User: The target is a DUF503 domain-containing protein from Bacillales, and the binder is an antibody Fv.

Target sequence: MIIGTMTCHCRVPASTSLKDKRRVIKSVITRIKNRYNVSIAEVDMQDHQQLATIGMGVVANTKKQVERELNFALKVLDGEHELEVLSVDHWVG

Starting antibody: VH: EVQLQESGPGLVKPSETLSLTCTVSGDSIDFAYWNWIRQPPGRALEWMGYINYDGNTRYSLSLRSRITISRDTSKNQYSLRLSSVTAADTAMYYCALEDLENMDKYYWGQGTTVTVSS VL: DIVLTQSPSSLSASVGDRVTITCRASESVSRGDTGLMHWFQQKPGKAPKLLIYLGSFLASGVPSRFSGSGSGTDFTLTISSLQPEDFATYYCQQFKSGRYTFGQGTKLEIK

Co-folded model of the target and the binder:
């Protein structure tokens, strides 16, 4: 059993309120959750008006499969218009 | 399966706007990037840009001031406009659909040649 | 923009040969051990076809003689035993930043 994670440090640069930020983050999480086999949530910076930390996790039987699923989800994050991915911390156990 | 077909004028005068349409048929795909990619004669592929599932676009830096990609979901079509063309814009133009649910699936049209000449 | 430089630009080989084509990026195009990179095959007069996605995964319907490897800035496409239908031009493409770029291509010809 292999587990892997990505911690994505993000910004919603056009956000002017905590409600604006949370709307964007919730939309992105829901889109990824419905399309890929990943566990995903906002895991830090929940009270910041522009910053968000999104955590993703995958369990599979190979490192290759874990990394494939994580990178599918990350491609969607990188392509979101309202979201800027600043950095990604990646770990595979 | 999904099929893509480019259409539009094969000849465009310098300084005018190149306009192409890609018609998407077959299976319905709603989670994708809809790309335009071109290839000058005897030269490498050049990514021009895409439009995503929310109608947002990303363009290559070299073309960003001249390019517009738009999508009409009711007609299963997306289009390319490239303004102020020169002979350097003469190329084979491809539309390509990048499936985000099945990243082993990348669909290409057959291409259409556009020549920029007086 | 991330520049991709393929090497060689062209090569000649015989059926049955092992062929390796390289793609070097001007900056890292990986996350973890996974390259954010695709390889495409293009035969004369035809649209490109996806061979390898995410640096090392075979696309649907691609023969197992094709393989991709590498991470960071250096990537390779390998054909383990060249077949007559493999004579084509090969392109790498990166998608790390959301603005895609292609390599200049590698033309593989029959010797």
């Amino acid at each position: 059993m292999i587990i892997g994670t990505m911690t994505c440090h993000c910004r919603v640069p056009a956000s002017t309120s905590l409600k604006d930020k949370r709307r964007v983050i919730k939309s992105v999480i829901t889109r990824i959750k419905n399309r890929y086999n990943v566990s995903i949530a906002e895991v830090d910076m929940q009270d910041h008006q522009q910053l968000a930390t999104i955590g993703m996790g995958v369990v599979a039987n190979t490192k290759k499969q874990v990394e494939r699923e994580l990178n599918f989800a990350l491609k969607v994050l990188d392509g979101e218009h309202e979201l800027e991915v600043l950095s990604v911390d990646h770990w595979v156990g | 399966e999904v099929q893509l077909q480019e259409s539009g004028p094969g000849l465009v005068k310098p300084s005018e706007t190149l306009s192409l349409t890609c018609t998407v048929s077959g299976d319905s795909i709603d989670f994708a990037y809809w790309n335009w990619i071109r290839q000058p004669p005897g030269r490498a592929l050049e990514w021009m840009g895409y439009i995503n599932y929310d109608g947002n676009t990303r363009y290559s830096l070299s073309l960003r001031s001249r390019i517009t990609i738009s999508r009409d979901t009711s007609k299963n079509q997306y289009s390319l406009r490239l303004s102020s063309v020169t002979a350097a814009d003469t190329a084979m133009y491809y539309c390509a659909l990048e499936d985000l649910e099945n990243m082993d699936k990348y669909y290409w049209g057959q291409g259409t040649t556009v020549t920029v000449s007086s | 923009d991330i520049v991709l430089t393929q090497s060689p630009s062209s090569l000649s080989a015989s059926v049955g040969d092992r062929v390796t084509i390289t793609c070097r990026a001007s900056e890292s195009v990986s996350r973890g051990d996974t390259g954010l990179m695709h390889w495409f095959q293009q035969k004369p007069g035809k649209a490109p076809k996806l061979l390898i996605y995410l640096g090392s995964f075979l696309a649907s319907g691609v023969p197992s003689r094709f393989s991709g490897s590498g991470s960071g800035t250096d990537f390779t496409l390998t054909i383990s035993s060249l077949q007559p239908e493999d004579f084509a031009t090969y392109y790498c493409q990166q998608f790390k930043s959301g603005r895609y770029t292609f390599g200049q291509g590698t033309k593989l010809e029959i010797k």

Where do they meet?

Reply: Mostly on target helices carrying R31, R35 and the stretch from K64 to G79, plus nearby loop and strand residues such as Y36, H81 and H90. The site is rich in positive charges, mixed with hydrophobic and acidic residues. Numbering is sequential along each chain. All structures and binding changes here are computed by a model, not measured. Each variant is compared with the template, the best design so far.

User: Heavy-chain L100 touches target K75 and hydrogen-bonds to Y36 through its backbone; light-chain L54 rests on target R68 and F72. Is binding lower or higher after L100F with L54Y?

Reply: Much lower, in the prediction. No reliable binding pose emerges, perhaps because the larger rings crowd the interface.

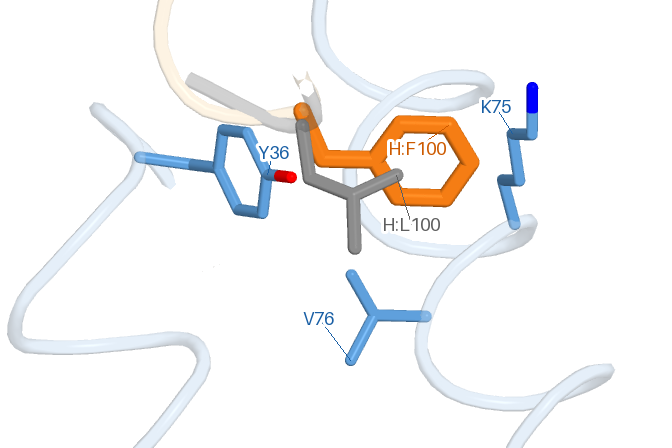
Heavy-chain L100F overlaid on the template pose, with the old side chain gray, the new orange, and target Y36, K75 and V76 blue. Here and below, any dashes link polar atoms that lie close in one sampled model; the discussion ignores those that don't recur across predictions.

User: Heavy-chain N52 grazes target G79, and heavy-chain E98 forms a salt bridge with target K75. True or false: N52D with E98L changes binding very little.

Reply: False; predicted binding deteriorates sharply, leaving no dependable pose. Depriving K75 of its charge partner is a plausible cause, though neither replacement is tested alone.

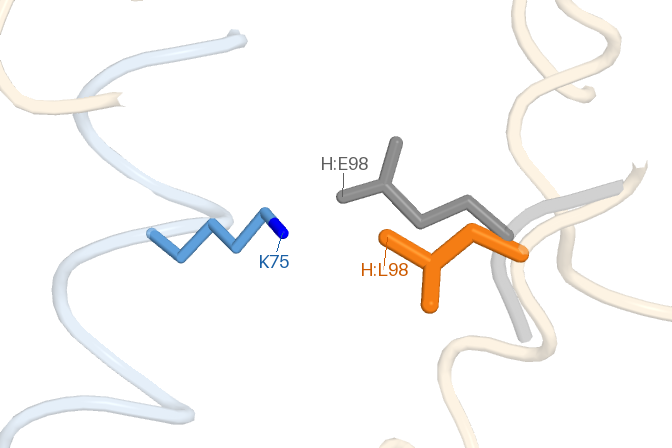
Heavy-chain E98L overlaid on the template pose, beside target K75.

User: Heavy-chain L100 and light-chain F95 both lean on target K75. Does the variant with L100V and F95Y lose affinity?

Reply: Yes, much of the predicted affinity is lost, and the pose is uncertain. Valine may reach too little, or the added hydroxyl may fit poorly.

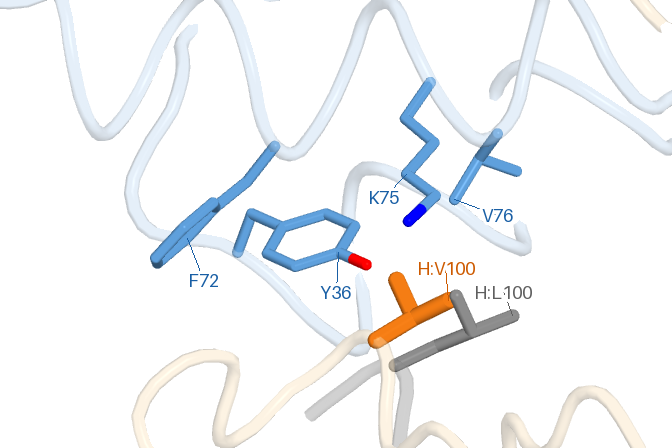
Heavy-chain L100V overlaid on the template pose, near target Y36, F72, K75 and V76.

User: Heavy-chain R58 hydrogen-bonds to the backbone of target D78; light-chain F57 lies against target K64 and R68. Should R58N with F57E be avoided?

Reply: Yes, modelled binding drops steeply, with no clear placement of the antibody. Asparagine may be too short to keep arginine's bond.

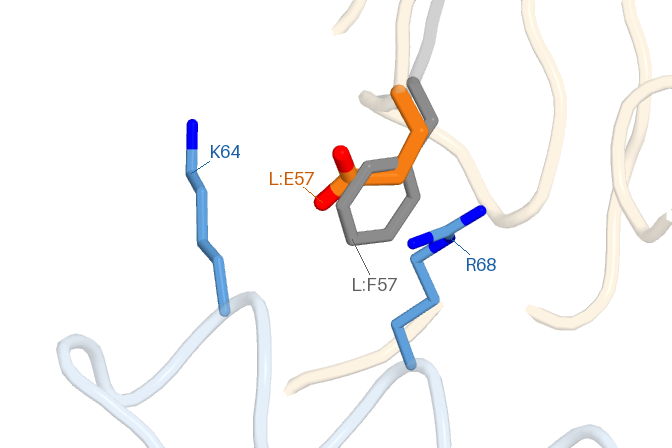
Light-chain F57E with target K64 and R68.

User: Light-chain D33 pairs with target K63 and makes a backbone hydrogen bond to E67, close to that residue's negative charge. Does D33Q, together with light-chain F57E, reduce affinity?

Reply: Yes, predicted affinity seems to decrease. Q33 hydrogen-bonds to target K63 and E57 forms a salt bridge with target R68, but light-chain Y53 loses its bond to R68. The new charge pair apparently fails to repay what is lost.

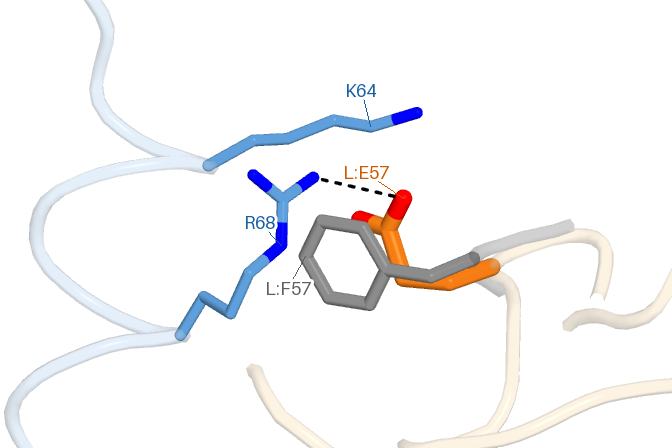
Light-chain F57E beside target K64 and R68.

User: Heavy-chain F31 nestles among target R31, R35, Y36 and V76, and heavy-chain Y33 bonds to the backbone of target K75. Is binding lower or higher after F31W and Y33I, plus light-chain F57W?

Reply: Lower, as modelled. W31 hydrogen-bonds to target Y36 and W57 adds contact with target Q65, but I33 only brushes K75. Losing tyrosine's bond may outweigh those additions.

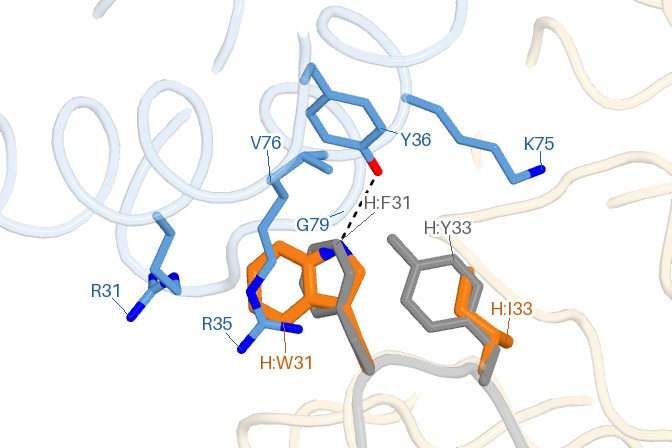
Heavy-chain F31W and Y33I with target R31, R35, Y36 and K75.

User: True or false: heavy-chain F31S, in that same niche, with heavy-chain R58H, beside target D78 and G79, changes binding very little.

Reply: False; computed binding deteriorates greatly, and no trustworthy pose remains. Serine probably cannot fill the ring's space, and histidine lacks arginine's reach.

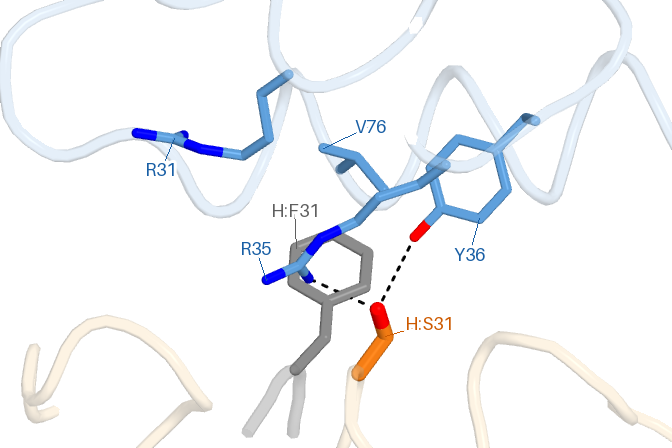
Heavy-chain F31S with target R31, R35, Y36 and V76.

User: Light-chain L54 and F57 together cover target K64, R68 and F72, while light-chain S56 skims K64. Does the L54D, S56A and F57L variant lose affinity?

Reply: Yes, a large loss is predicted, without a settled pose. Burying aspartate against F72 could be costly, even with positive charges nearby.

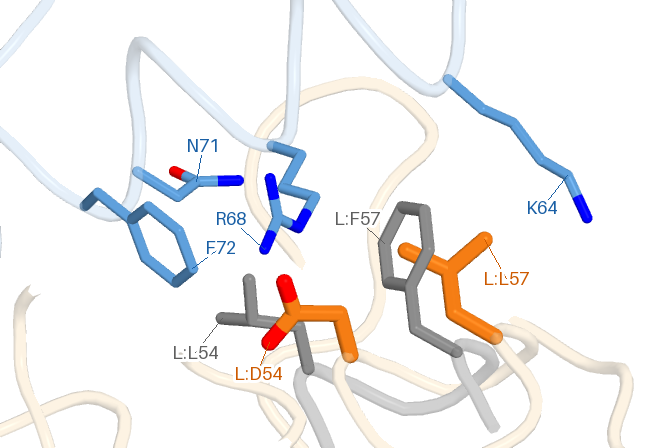
Light-chain L54D and F57L with target K64, R68, N71 and F72.

User: Heavy-chain N56 touches target H81. Should N56S be avoided in combination with light-chain D33R, by target K63, and light-chain F57R, by target K64 and R68?

Reply: Yes, predicted binding drops heavily. The contacts are unresolved, but two extra arginines would plausibly repel this basic stretch.

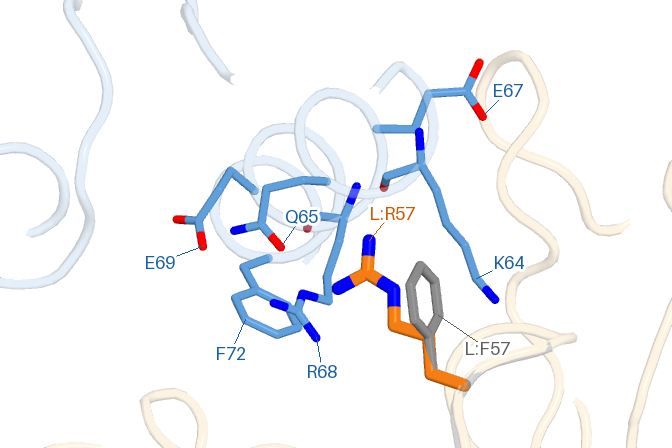
Light-chain F57R overlaid on the template pose, near target K64, E67 and R68.

User: Light-chain K96 has no lasting target contact, whereas heavy-chain F31 fills the niche by target Y36. Does K96N with F31Y reduce affinity?

Reply: Yes, computed affinity seems to decrease greatly, and the pose becomes unreliable. The niche may dislike a hydroxyl, or K96 may support its own loop; the contacts do not settle it.

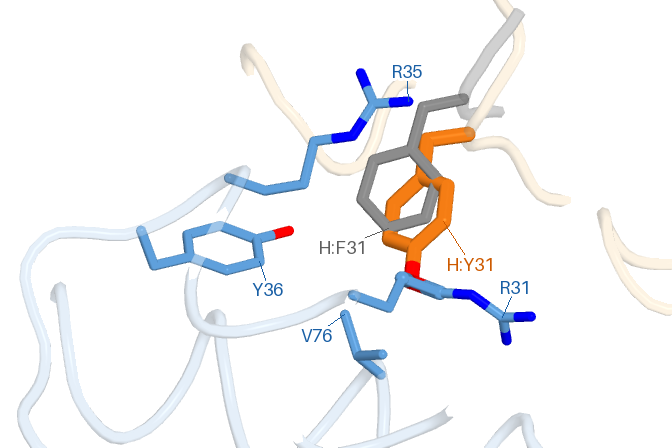
Heavy-chain F31Y with target R31, R35, Y36 and V76.

User: Light-chain T34 hydrogen-bonds to target E67 and touches N71; heavy-chain R58 holds the backbone of target D78. Is binding lower or higher after T34L with R58P?

Reply: Far lower by prediction, with no convincing pose. Both replacements remove hydrogen-bonding groups, and proline may also distort the backbone.

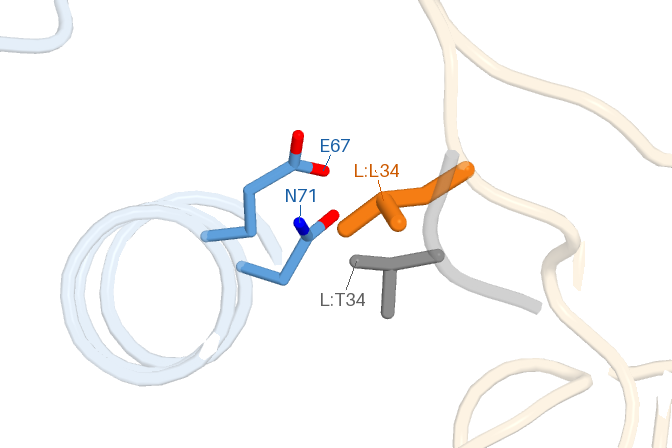
Light-chain T34L with target E67 and N71.

User: Heavy-chain D30 and D54 form salt bridges with target R35 and R31, respectively. True or false: D30R and D54E, plus light-chain F57H over target R68, change binding very little.

Reply: False; modelled binding deteriorates severely. No firm pose results, though placing arginine opposite R35 is a likely liability.

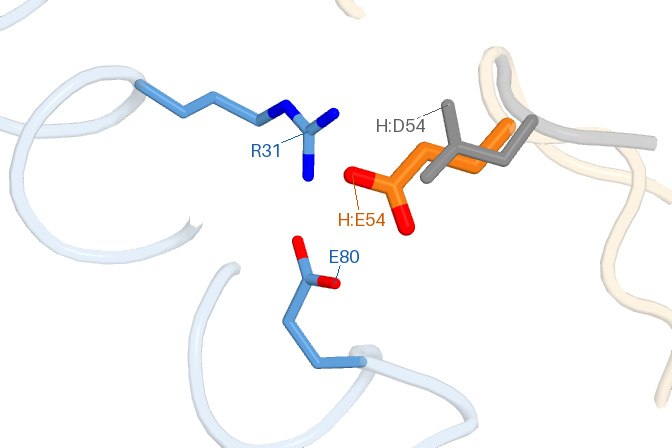
Heavy-chain D54E overlaid on the template pose, near target R31 and E80.

User: Heavy-chain D30, heavy-chain Y33 and light-chain T34 bond to target R35, K75 and E67, respectively. Does the D30L, Y33R and T34D variant lose affinity?

Reply: Yes, predicted affinity is lost. L30 makes no steady contact, and heavy-chain D54 loses its salt bridge. R33 keeps the backbone bond and D34 bonds to target N71, but each sits near a like charge, target K75 and E67 respectively. Poorer charge matching probably contributes.

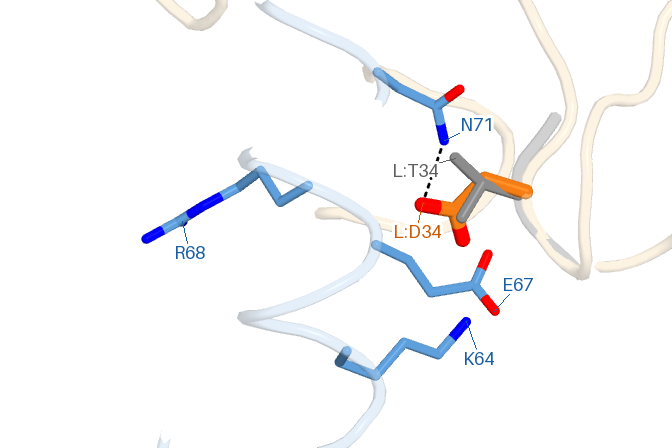
Light-chain T34D with target K64, E67, R68 and N71.

User: Heavy-chain E101 forms a salt bridge with target R35, and light-chain F95 rests on target K75. Should E101N with F95H be avoided?

Reply: No, it boosts predicted binding greatly and becomes the template. N101 hydrogen-bonds to R35, while H95 both touches and hydrogen-bonds to K75. Light-chain T34 and L36 gain contact with target L74 and D78, and heavy-chain R58 moves its bond to the backbone of target G79. A shift in seating may explain the gain, which belongs to the pair.

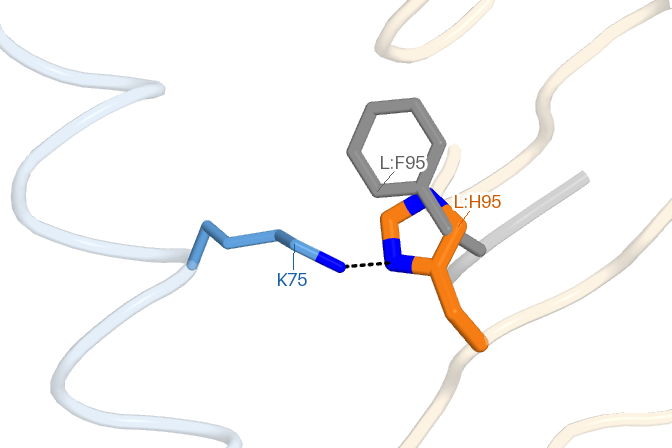
Light-chain F95H with target K75.

User: Heavy-chain Y53 lies against target R31 and hydrogen-bonds to E80; light-chain G32 just reaches target V88. Does Y53P with G32M reduce affinity?

Reply: Yes, modelled affinity seems to decrease sharply. M32 settles against target M6, E67, L70 and H90, but P53 loses touch with the target, and heavy-chain R58 and light-chain R31 lose bonds to its backbone. Those losses probably outweigh the new packing.

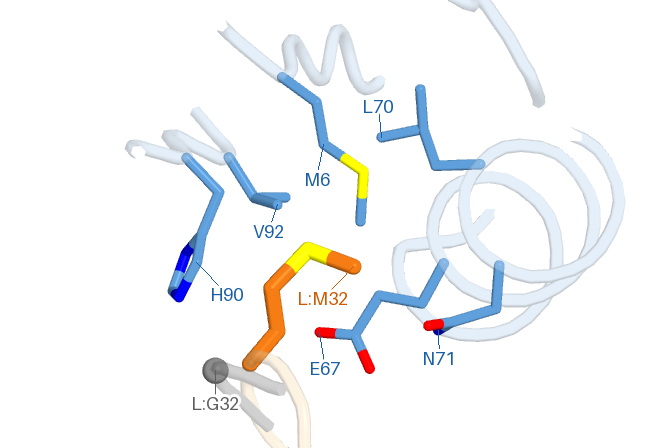
Light-chain G32M, with the template overlaid on the new pose, near target M6, E67, L70 and H90.

User: Is binding lower or higher after heavy-chain Y53F and N101F, which replace the hydrogen-bond partners of target E80 and R35?

Reply: Much lower, the model predicts, and the pose is in doubt. Phenylalanine's side chain can make neither bond, which may explain it.

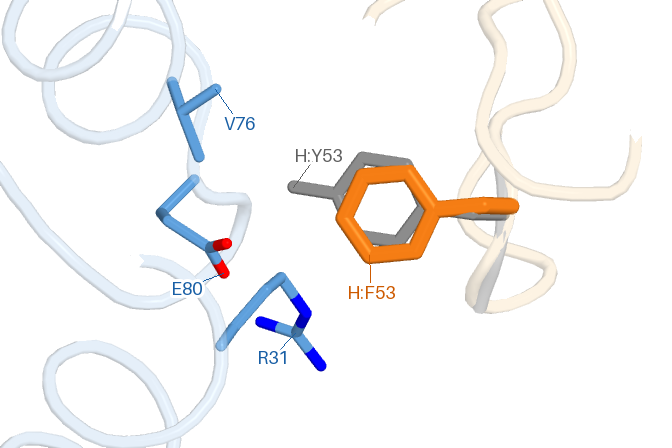
Heavy-chain Y53F overlaid on the template pose, near target R31, V76 and E80.

User: In this template, light-chain D33 only grazes target H90, while heavy-chain N101 and light-chain H95 bond to target R35 and K75. True or false: D33S, with the reversions N101E and H95F, changes binding very little.

Reply: False; predicted binding improves, making this the template. S33 hydrogen-bonds to H90, E101 regains its salt bridge, and F95 rests on K75. Heavy-chain D104 also pairs with target R68, and light-chain R31 reaches target V88. Small, neutral serine plausibly suits a loop lying near acidic target E67.

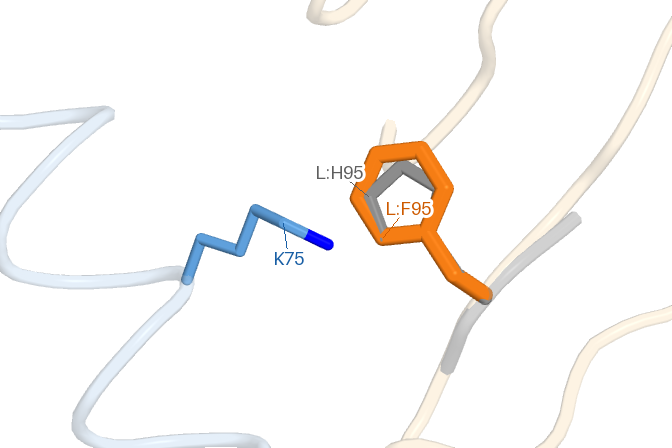
Light-chain H95F with target K75.

User: Heavy-chain N52 and light-chain L36 lightly touch target H81 and D78, respectively. Light-chain Y53, a framework residue, bonds to target R68 and touches F72. Does the N52Y, L36Y and Y53M variant lose affinity?

Reply: Yes, the predicted loss is large. Y52 meets target G79 and H81, and light-chain Y36 bonds to D78. M53 keeps the F72 contact but loses the R68 bond, and heavy-chain D30 and D54 lose their salt bridges. The added bulk may lever the antibody out of position.

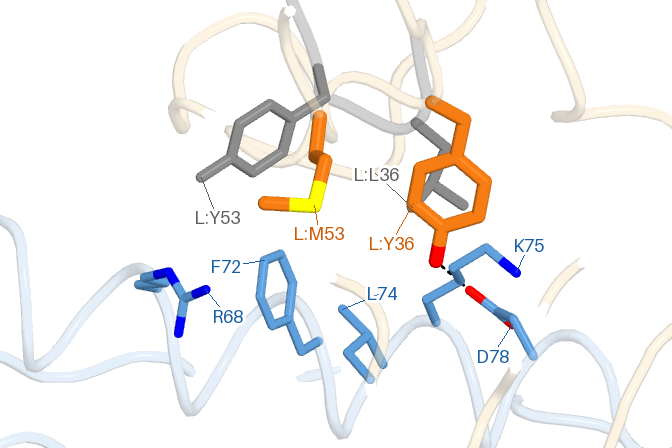
Light-chain Y53M and L36Y with target R68, F72 and D78.

User: Which design comes out best?

Reply: The last template: VH: EVQLQESGPGLVKPSETLSLTCTVSGDSIDFAYWNWIRQPPGRALEWMGYINYDGNTRYSLSLRSRITISRDTSKNQYSLRLSSVTAADTAMYYCALEDLENMDKYYWGQGTTVTVSS VL: DIVLTQSPSSLSASVGDRVTITCRASESVSRGSTGLMHWFQQKPGKAPKLLIYLGSFLASGVPSRFSGSGSGTDFTLTISSLQPEDFATYYCQQFKSGRYTFGQGTKLEIK

It differs from the start only by light-chain D33S, so that replacement accounts for its far better predicted binding. The interface is modelled with confidence.

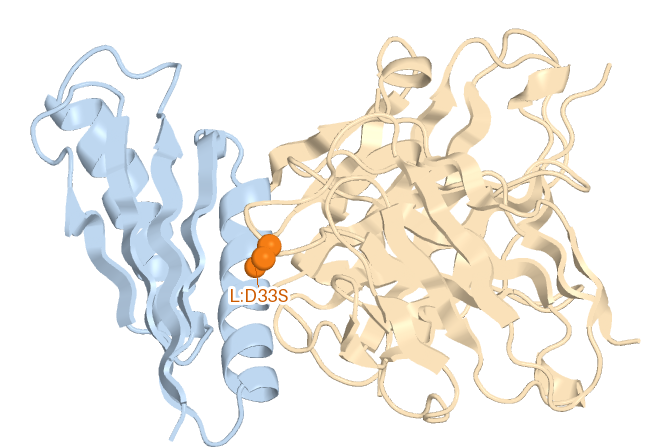
The final complex, with the target pale blue, the antibody pale orange and light-chain S33 as orange spheres.

User: What does this target want from a binder?

Reply: The predictions favor acidic partners for its positive charges: heavy-chain D30 and E101 for target R35, heavy-chain D54 for target R31, heavy-chain E98 for target K75, and heavy-chain D104 for target R68. Neutral asparagine also serves at heavy-chain 101 when paired with light-chain H95.

They favor hydrophobic packing from heavy-chain F31 beside target Y36, and from heavy-chain M103 and light-chain L54, F57 and F95 along the helix bearing F72 and K75. Polar groups complete the fit: both Y53 hydroxyls, heavy-chain R58 at the target backbone, light-chain R31 at target D78, and especially a small serine at light-chain 33 facing target H90.

They disfavor adding positive charge opposite the basic patches, removing hydrogen-bonding groups, and adding bulk that gains contacts at the expense of existing ones. These cautions come from combined replacements, so blame for any single one remains an inference.